The starting design is a helical minibinder of 67 residues, and its target is a GntR family transcriptional regulator from Corynebacterium.

Target sequence: MSALDTFERPTLKGSAEALIRKALLDGSMRPGEIYSANALSSSLKISNSPVREAMMSLADRGLLEPVRNRGFRVVEMSPKDRQEVYDLRRLIEVEAVQRVAMAGVSEAVGDRLQQLAQRTVDILEQVSEGDIFDYLEADHDFHMYLISQVGNARWTRLVGQLRDQSRINGAYIHLREKGLLMQSAREHLELVDAIIGRDGQRAADVMVRHLEYARP

Starting design: ELTAEERFRQKYKNSPEVLSQFNAAKDSFRAAFPGVDDSDLDDPNGPLYDDFLAFLDFVERFYRRFR

Predicted complex (target, then binder):
């Protein structure tokens, strides 16, 4: 009897969450507009429940605001909001990388960090028409794996939320036009080197420089 | 003969936004059945094939709604 004979049927909640998150980050879902879970599920010809659950999860992450009896409003980040998110990101992400470096990582973790960091460089070297959001997701995967090595699930979840909030409404599209992405990708490799070398101060210094691209 | 995913990718080979949406959503779709490879999802005789086709349709409808 194969593992397939005992699986549970999937829901589309996770896929809906991933697609809606992408649309919020790239701006396809307009800032300040209200979207009904009922209307959206009807237009997508799927049941309401997975869409509503996805939208609730994204609201818990600060990307949507529930509006009583109307649905969910796309969050608009003011300059003050973006500064507040940046201040918190700098505080907790710099501390996290410093702690991970000082504690050291196993060979397997170091190899995975190197692999994820190299992937961000490789995506950009595939040059011609790579979607900037593919790069931003690879960047996100690298940083979230690194942060998770602190061993504090609440810390990891908070960083994830702040990172998504910093990206909402297409906030980072300009980085491609300025040619800054390759420098940022190479900084991932510098971070891994510092972590493998157990150099906490160097990891912190690289991370401070690395976050300057996110300064509003 | 092309698999369902290969037909989808061929249909949208000149539509990088659709392929990006597909990639983003597929990781989450696969997370619902740990231990299942892509060949098992895309097996016309497999128990997950109708679910996989529904997933492809959903990605396509999402793109049309938000393009």

The binder sits mainly on its second and fourth helices. In helix 2, Q21, A25 and S28 lie along the target helix that carries G14, S15, L19 and K22, while S20 hydrogen-bonds to the target's D134. The binder's F29, A32 and F33 gather around the target's P10, and its V36 and P47 reach the target's L4. In helix 4, D51 forms a salt bridge with the target's R9, and F55, F58, R61, F62 and F66 follow a largely hydrophobic surface from the target's L12 past L19 and L44 to Y35.

All structures and binding effects here are computed, not measured. Each trial mutates the incumbent, the best design so far, and is compared with it.

## Trial 1: F62M

The binder's F62, in helix 4, rests against the target's L19, I20, A23 and L44. In the F62M variant, the binder's predicted hold on the target is far weaker, and the starting design remains the incumbent.

The variant has no reliably modelled placement, so its contacts cannot be read. Methionine is hydrophobic too, but a thin, flexible chain probably covers this patch less well than a rigid ring.

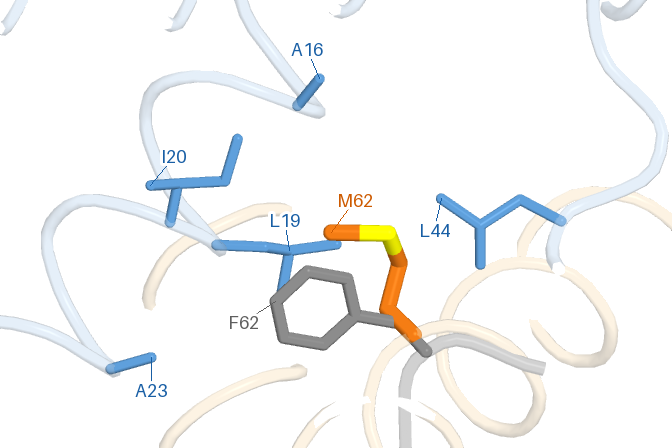
F62M beside the target's L19, I20, A23 and L44, with the old side chain in gray, the new one in orange and target residues in blue. Throughout, dashed lines are the polar contacts of just the one model drawn; the text follows the consensus of the predictions, so the two can differ.

## Trial 2: R61N

The binder's R61, in helix 4, touches the target's L44 and K45, putting its positive charge near that of the lysine. R61N gives a predicted gain in affinity and becomes the incumbent.

N61 stays against the target's L44 and hydrogen-bonds to its backbone. Elsewhere, the binder's S28 gains a hydrogen bond to the target's G14 backbone, and its F29 meets the target's L12. The likely benefit is the exchange of a charge repulsion for a short, neutral hydrogen-bond donor.

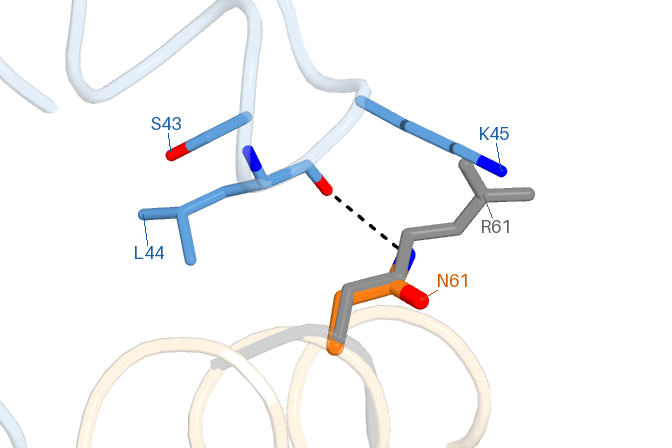
R61N with the target's S43, L44 and K45.

## Trial 3: A32E and F58L

The binder's A32, in helix 2, has no consistent target contact in the incumbent. Its F58, in helix 4, lies among the target's L12, S15, A16, L19, L44 and I46. The double variant is predicted to bind far more strongly than the incumbent, and both mutations are carried forward.

E32 leans on the target's P10, and L58 keeps the ring's partners except A16. The binder's R65 now touches the target's S43, while its F55 leaves the target's L12. Leucine may fit the hydrophobic hollow more comfortably, or glutamate may add useful surface, but neither mutation is tested alone.

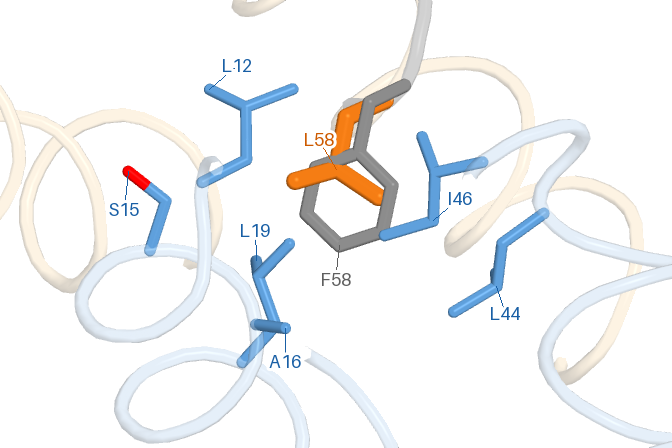
F58L among the target's L12, S15, A16, L19, L44 and I46.

## Trial 4: S28G

The binder's S28, in helix 2, sits against the target's G14. In the S28G variant, the modelled hold on the target is stronger, and this becomes the incumbent.

G28 only grazes the target's G14, S15 and A18, and the binder's F29 and E32 lose contact with the target's P10. These contacts do not explain the gain. Glycine usually costs helix stability, but here the missing side chain may let the two helices settle more closely.

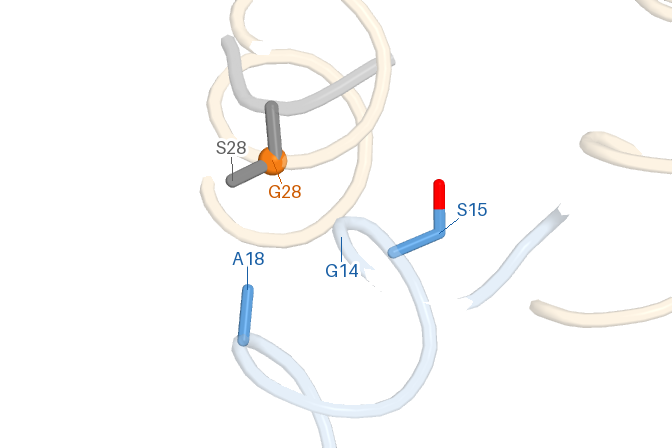
S28G opposite the target's G14, S15 and A18.

## Trial 5: D27K

The binder's D27, in helix 2, makes no lasting contact with the target. Reversing its charge with D27K leaves predicted affinity about level, so the incumbent stays.

K27 forms salt bridges with the target's E137 and D141. Such pairs at the edge of an interface often yield little, and here they may only repay the cost of shedding water and restraining a flexible lysine.

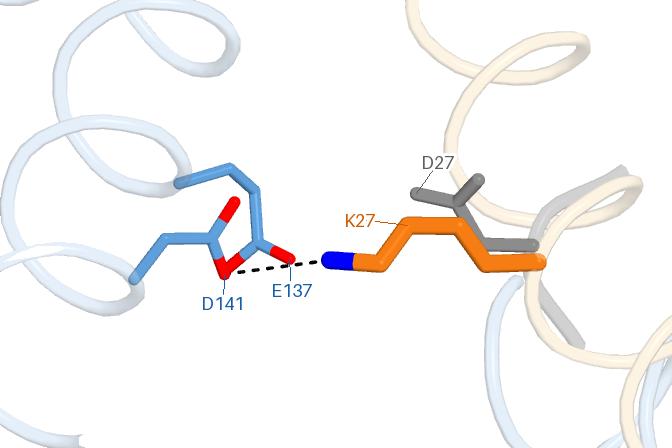
D27K with the target's E137 and D141.

## Trial 6: A25Q

The binder's A25, in helix 2, nestles against the target's S15 and L19 and makes a backbone hydrogen bond with S15. The A25Q variant is expected to bind far less strongly than the incumbent and is dropped.

Q25 touches the target's A18 and L19 but loses S15, hydrogen bond included. Earlier in the helix, the binder's P16 and S20 come away from the target's G130 and D131, and its E17 leaves the like-charged target residue D26. Glutamine is probably too large for this close approach and displaces the helix.

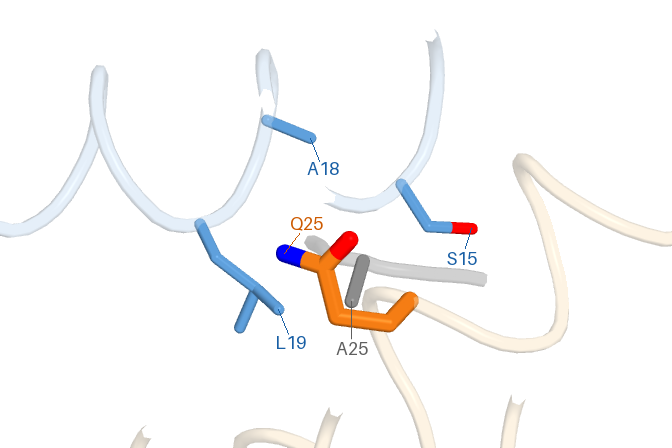
A25Q with the target's S15, A18 and L19.

## Trial 7: F62V

This mutation puts a small, branched side chain where the binder's F62 spans the target's L19, I20, A23 and L44. In the F62V variant, the computed hold on the target is far weaker, and F62 is kept.

V62 reaches only the target's L19 and L44. The binder's L58 shifts from the target's L12 to A16, its F66 picks up the target's A23, and its E32 hydrogen-bonds to the target's K13 backbone. These adjustments apparently cannot make up for an underfilled hydrophobic patch.

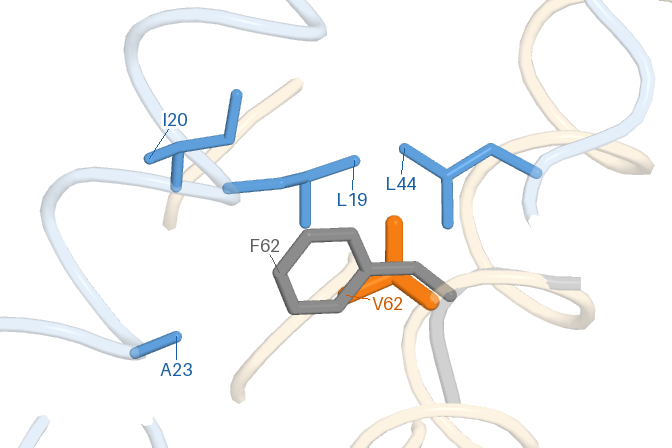
F62V with the target's L19, I20, A23 and L44.

## Trial 8: F62P

Proline replaces the same binder ring, F62, over the target's L19, I20, A23 and L44. F62P brings a large predicted loss of affinity and is discarded.

No dependable bound arrangement emerges. Proline offers little of the ring's surface and lacks the backbone NH that a helix needs, so it probably disturbs helix 4 as well as vacating the patch.

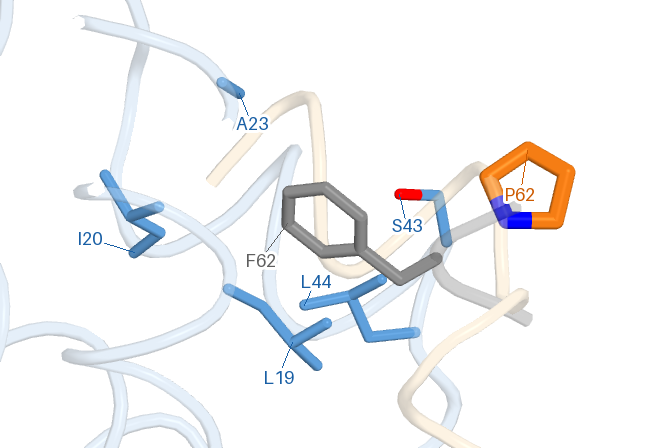
The F62P variant laid onto the earlier design's pose, with the target's L19, I20, A23, S43 and L44.

## Trial 9: F66H

The binder's F66, near the end of helix 4, contacts the target's M29, Y35 and L40. The F66H variant seems, in the prediction, to bind far less strongly than the incumbent, which stays.

Its position on the target is too uncertain to assign contacts. Histidine keeps a flat ring but is smaller and more polar, which likely suits these hydrophobic neighbours poorly.

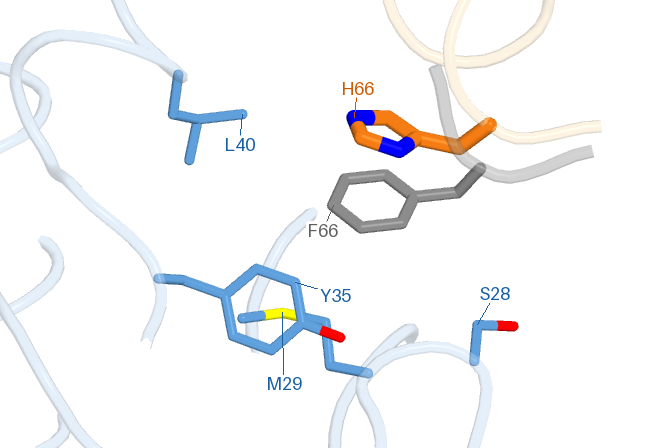
F66H with the target's S28, M29, Y35 and L40.

## Trial 10: F62Y

This mutation adds a hydroxyl to the binder's F62, the ring facing the target's L19, I20, A23 and L44. In the F62Y variant, the predicted hold is weaker, though by less than with the earlier replacements here. The incumbent stands.

Y62 touches the target's L19 and A23 and hydrogen-bonds to their backbone, but gives up I20 and L44. The binder's P16, E17 and S20 also move away from the target's G130, D26 and D131. Keeping the ring probably limits the damage, while accommodating the hydroxyl appears to cost more in fit than its hydrogen bonds return.

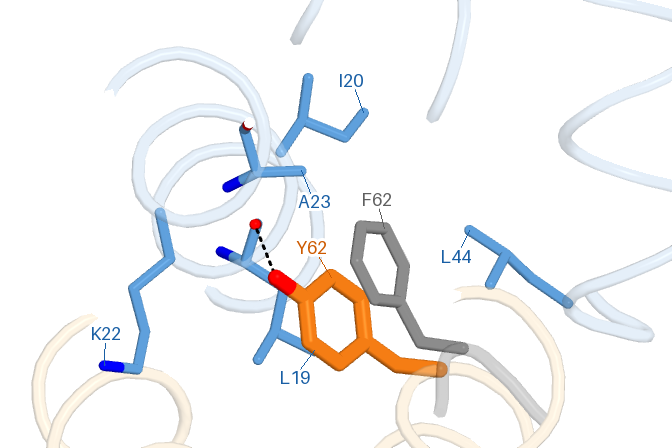
F62Y with the target's L19, I20, K22, A23 and L44.

## Trial 11: A54L

The binder's A54, in helix 4, just brushes the target's L12. A54L comes out at about parity in predicted affinity and is not adopted.

L54 makes the same marginal contact. The position seems to lie at the rim, where extra hydrophobic bulk finds little to bury against.

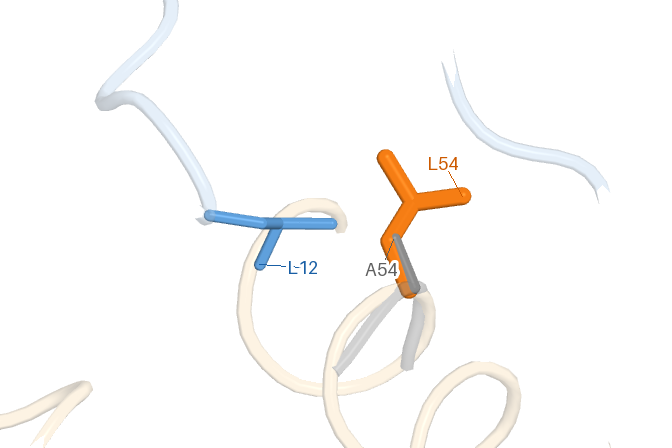
A54L near the target's L12.

## Trial 12: V59L

The binder's V59, in helix 4, makes only glancing contact with the target's L19. The V59L variant is modelled as binding far less strongly than the incumbent and is set aside.

L59 is no better engaged with the target's L19, so the local contact does not account for the loss. The binder's F29 regains the target's P10, while its P16 and E17 move off the target's G130 and D26. Leucine may alter how the binder's own helices fit together, shifting helix 2.

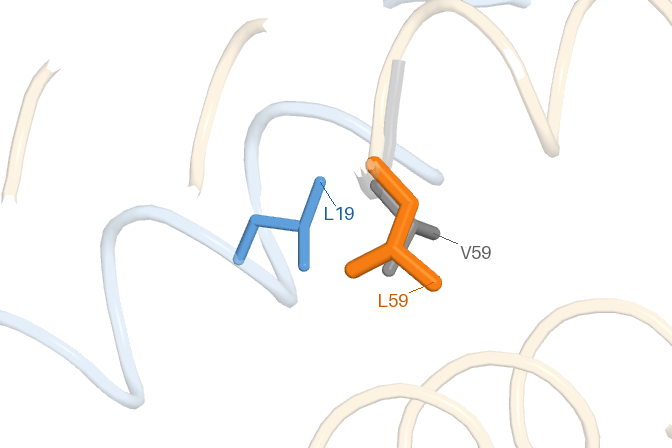
V59L near the target's L19.

## Trial 13: A24V and R65K

The binder's A24, in helix 2, lightly touches the target's A18 and F133. Its R65, in helix 4, skims the target's Y35, L40 and S43. In the double variant, the predicted hold is essentially unchanged, and neither mutation is kept.

V24 fits against the target's A18, K22, F133 and E137, and K65 rests on the target's S43. The added contact may be too peripheral to matter, or the two mutations may offset each other.

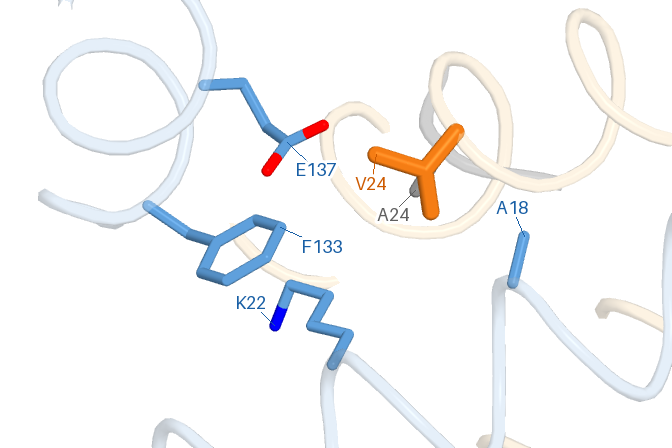
A24V with the target's A18, K22, F133 and E137.

## Trial 14: Q21N and A24V

The binder's Q21 lies against the target's L19 and K22, a helical turn from the binder's A24 and its faint contact with the target's A18 and F133. Mutating both gives roughly equal predicted affinity, so the incumbent remains.

N21 keeps its neighbours and adds a hydrogen bond to the target's K22, while V24 repeats its contacts from the previous trial. Valine at 24 thus appears tolerated in both pairings, although its own effect is not isolated.

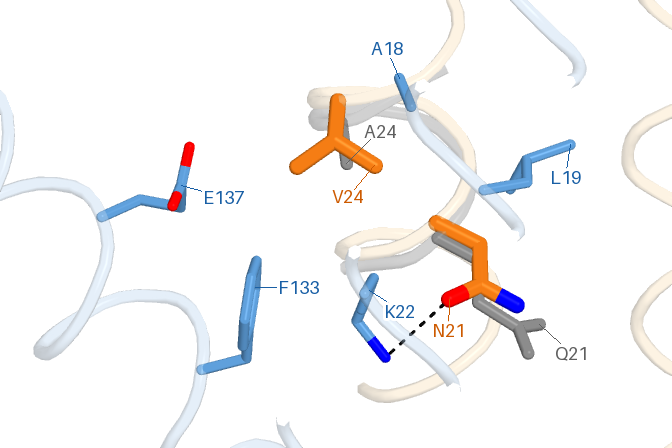
A24V and Q21N with the target's A18, L19, K22, F133 and E137.

## Trial 15: N61S

In the incumbent, the binder's N61 hydrogen-bonds to the target's L44 backbone and touches L44 and K45. The N61S variant is predicted to bind about as strongly, and N61 is retained.

S61 preserves the hydrogen bond and the contact with the target's L44, losing only K45. This supports the idea that a small, neutral donor is what suits the position.

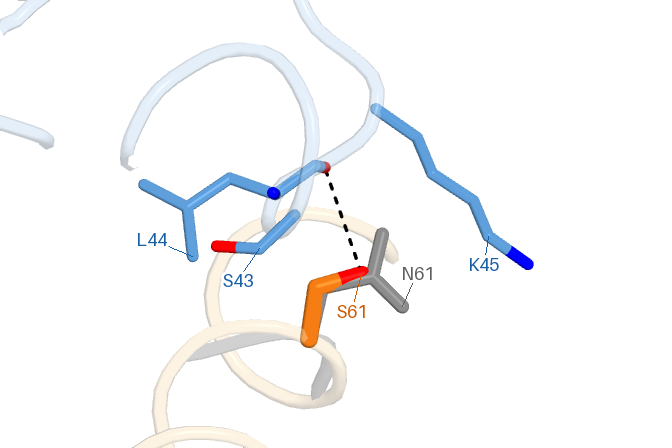
N61S with the target's S43, L44 and K45.

## What the target wants

The best design is the one from trial 4, carrying S28G, A32E, F58L and R61N. It is predicted to bind far more strongly than the starting design, with a confidently modelled interface.

Final design: ELTAEERFRQKYKNSPEVLSQFNAAKDGFRAEFPGVDDSDLDDPNGPLYDDFLAFLDLVENFYRRFR

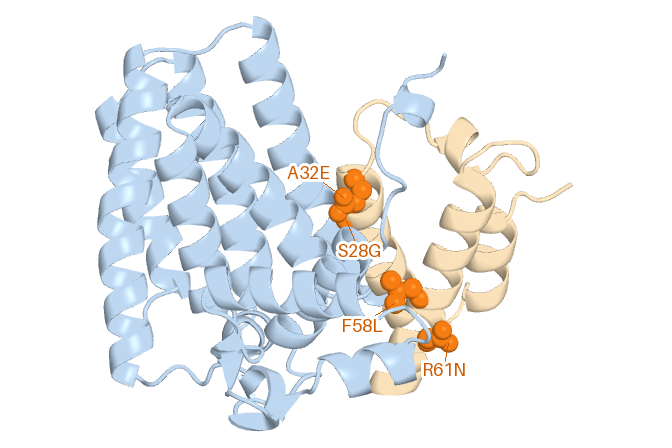
The whole final complex, with the target in pale blue, the binder in pale orange and side chains that differ from the start as orange spheres.

The predictions favor a closely fitted hydrophobic face on the binder's helix 4. They call for phenylalanine at 62, over the target's L19, I20, A23 and L44, and prefer it to histidine at 66, against the target's M29, Y35 and L40. Leucine at 58 and glutamate at 32 are favored as a pair, with E32 hydrogen-bonding to the target's G14 backbone in the final model. Binder position 61 does best with asparagine or serine, which can bond to the target's L44 backbone without bringing a positive charge near its K45.

On the binder's helix 2, the predictions favor small residues facing the target's G14 to L19 stretch: alanine at 25 and glycine at 28. The binder's S20 hydrogen bond to the target's D134 and its D51 salt bridge to the target's R9 appear in both the starting and final models, but are untested.

The changes to avoid, on these predictions, are added bulk at binder positions 25 and 59, and smaller or more polar replacements for the rings at 62 and 66. The mutations tried at 21, 24, 27, 54 and 65 bring no net predicted benefit, even where they add salt bridges, hydrogen bonds or hydrophobic contact.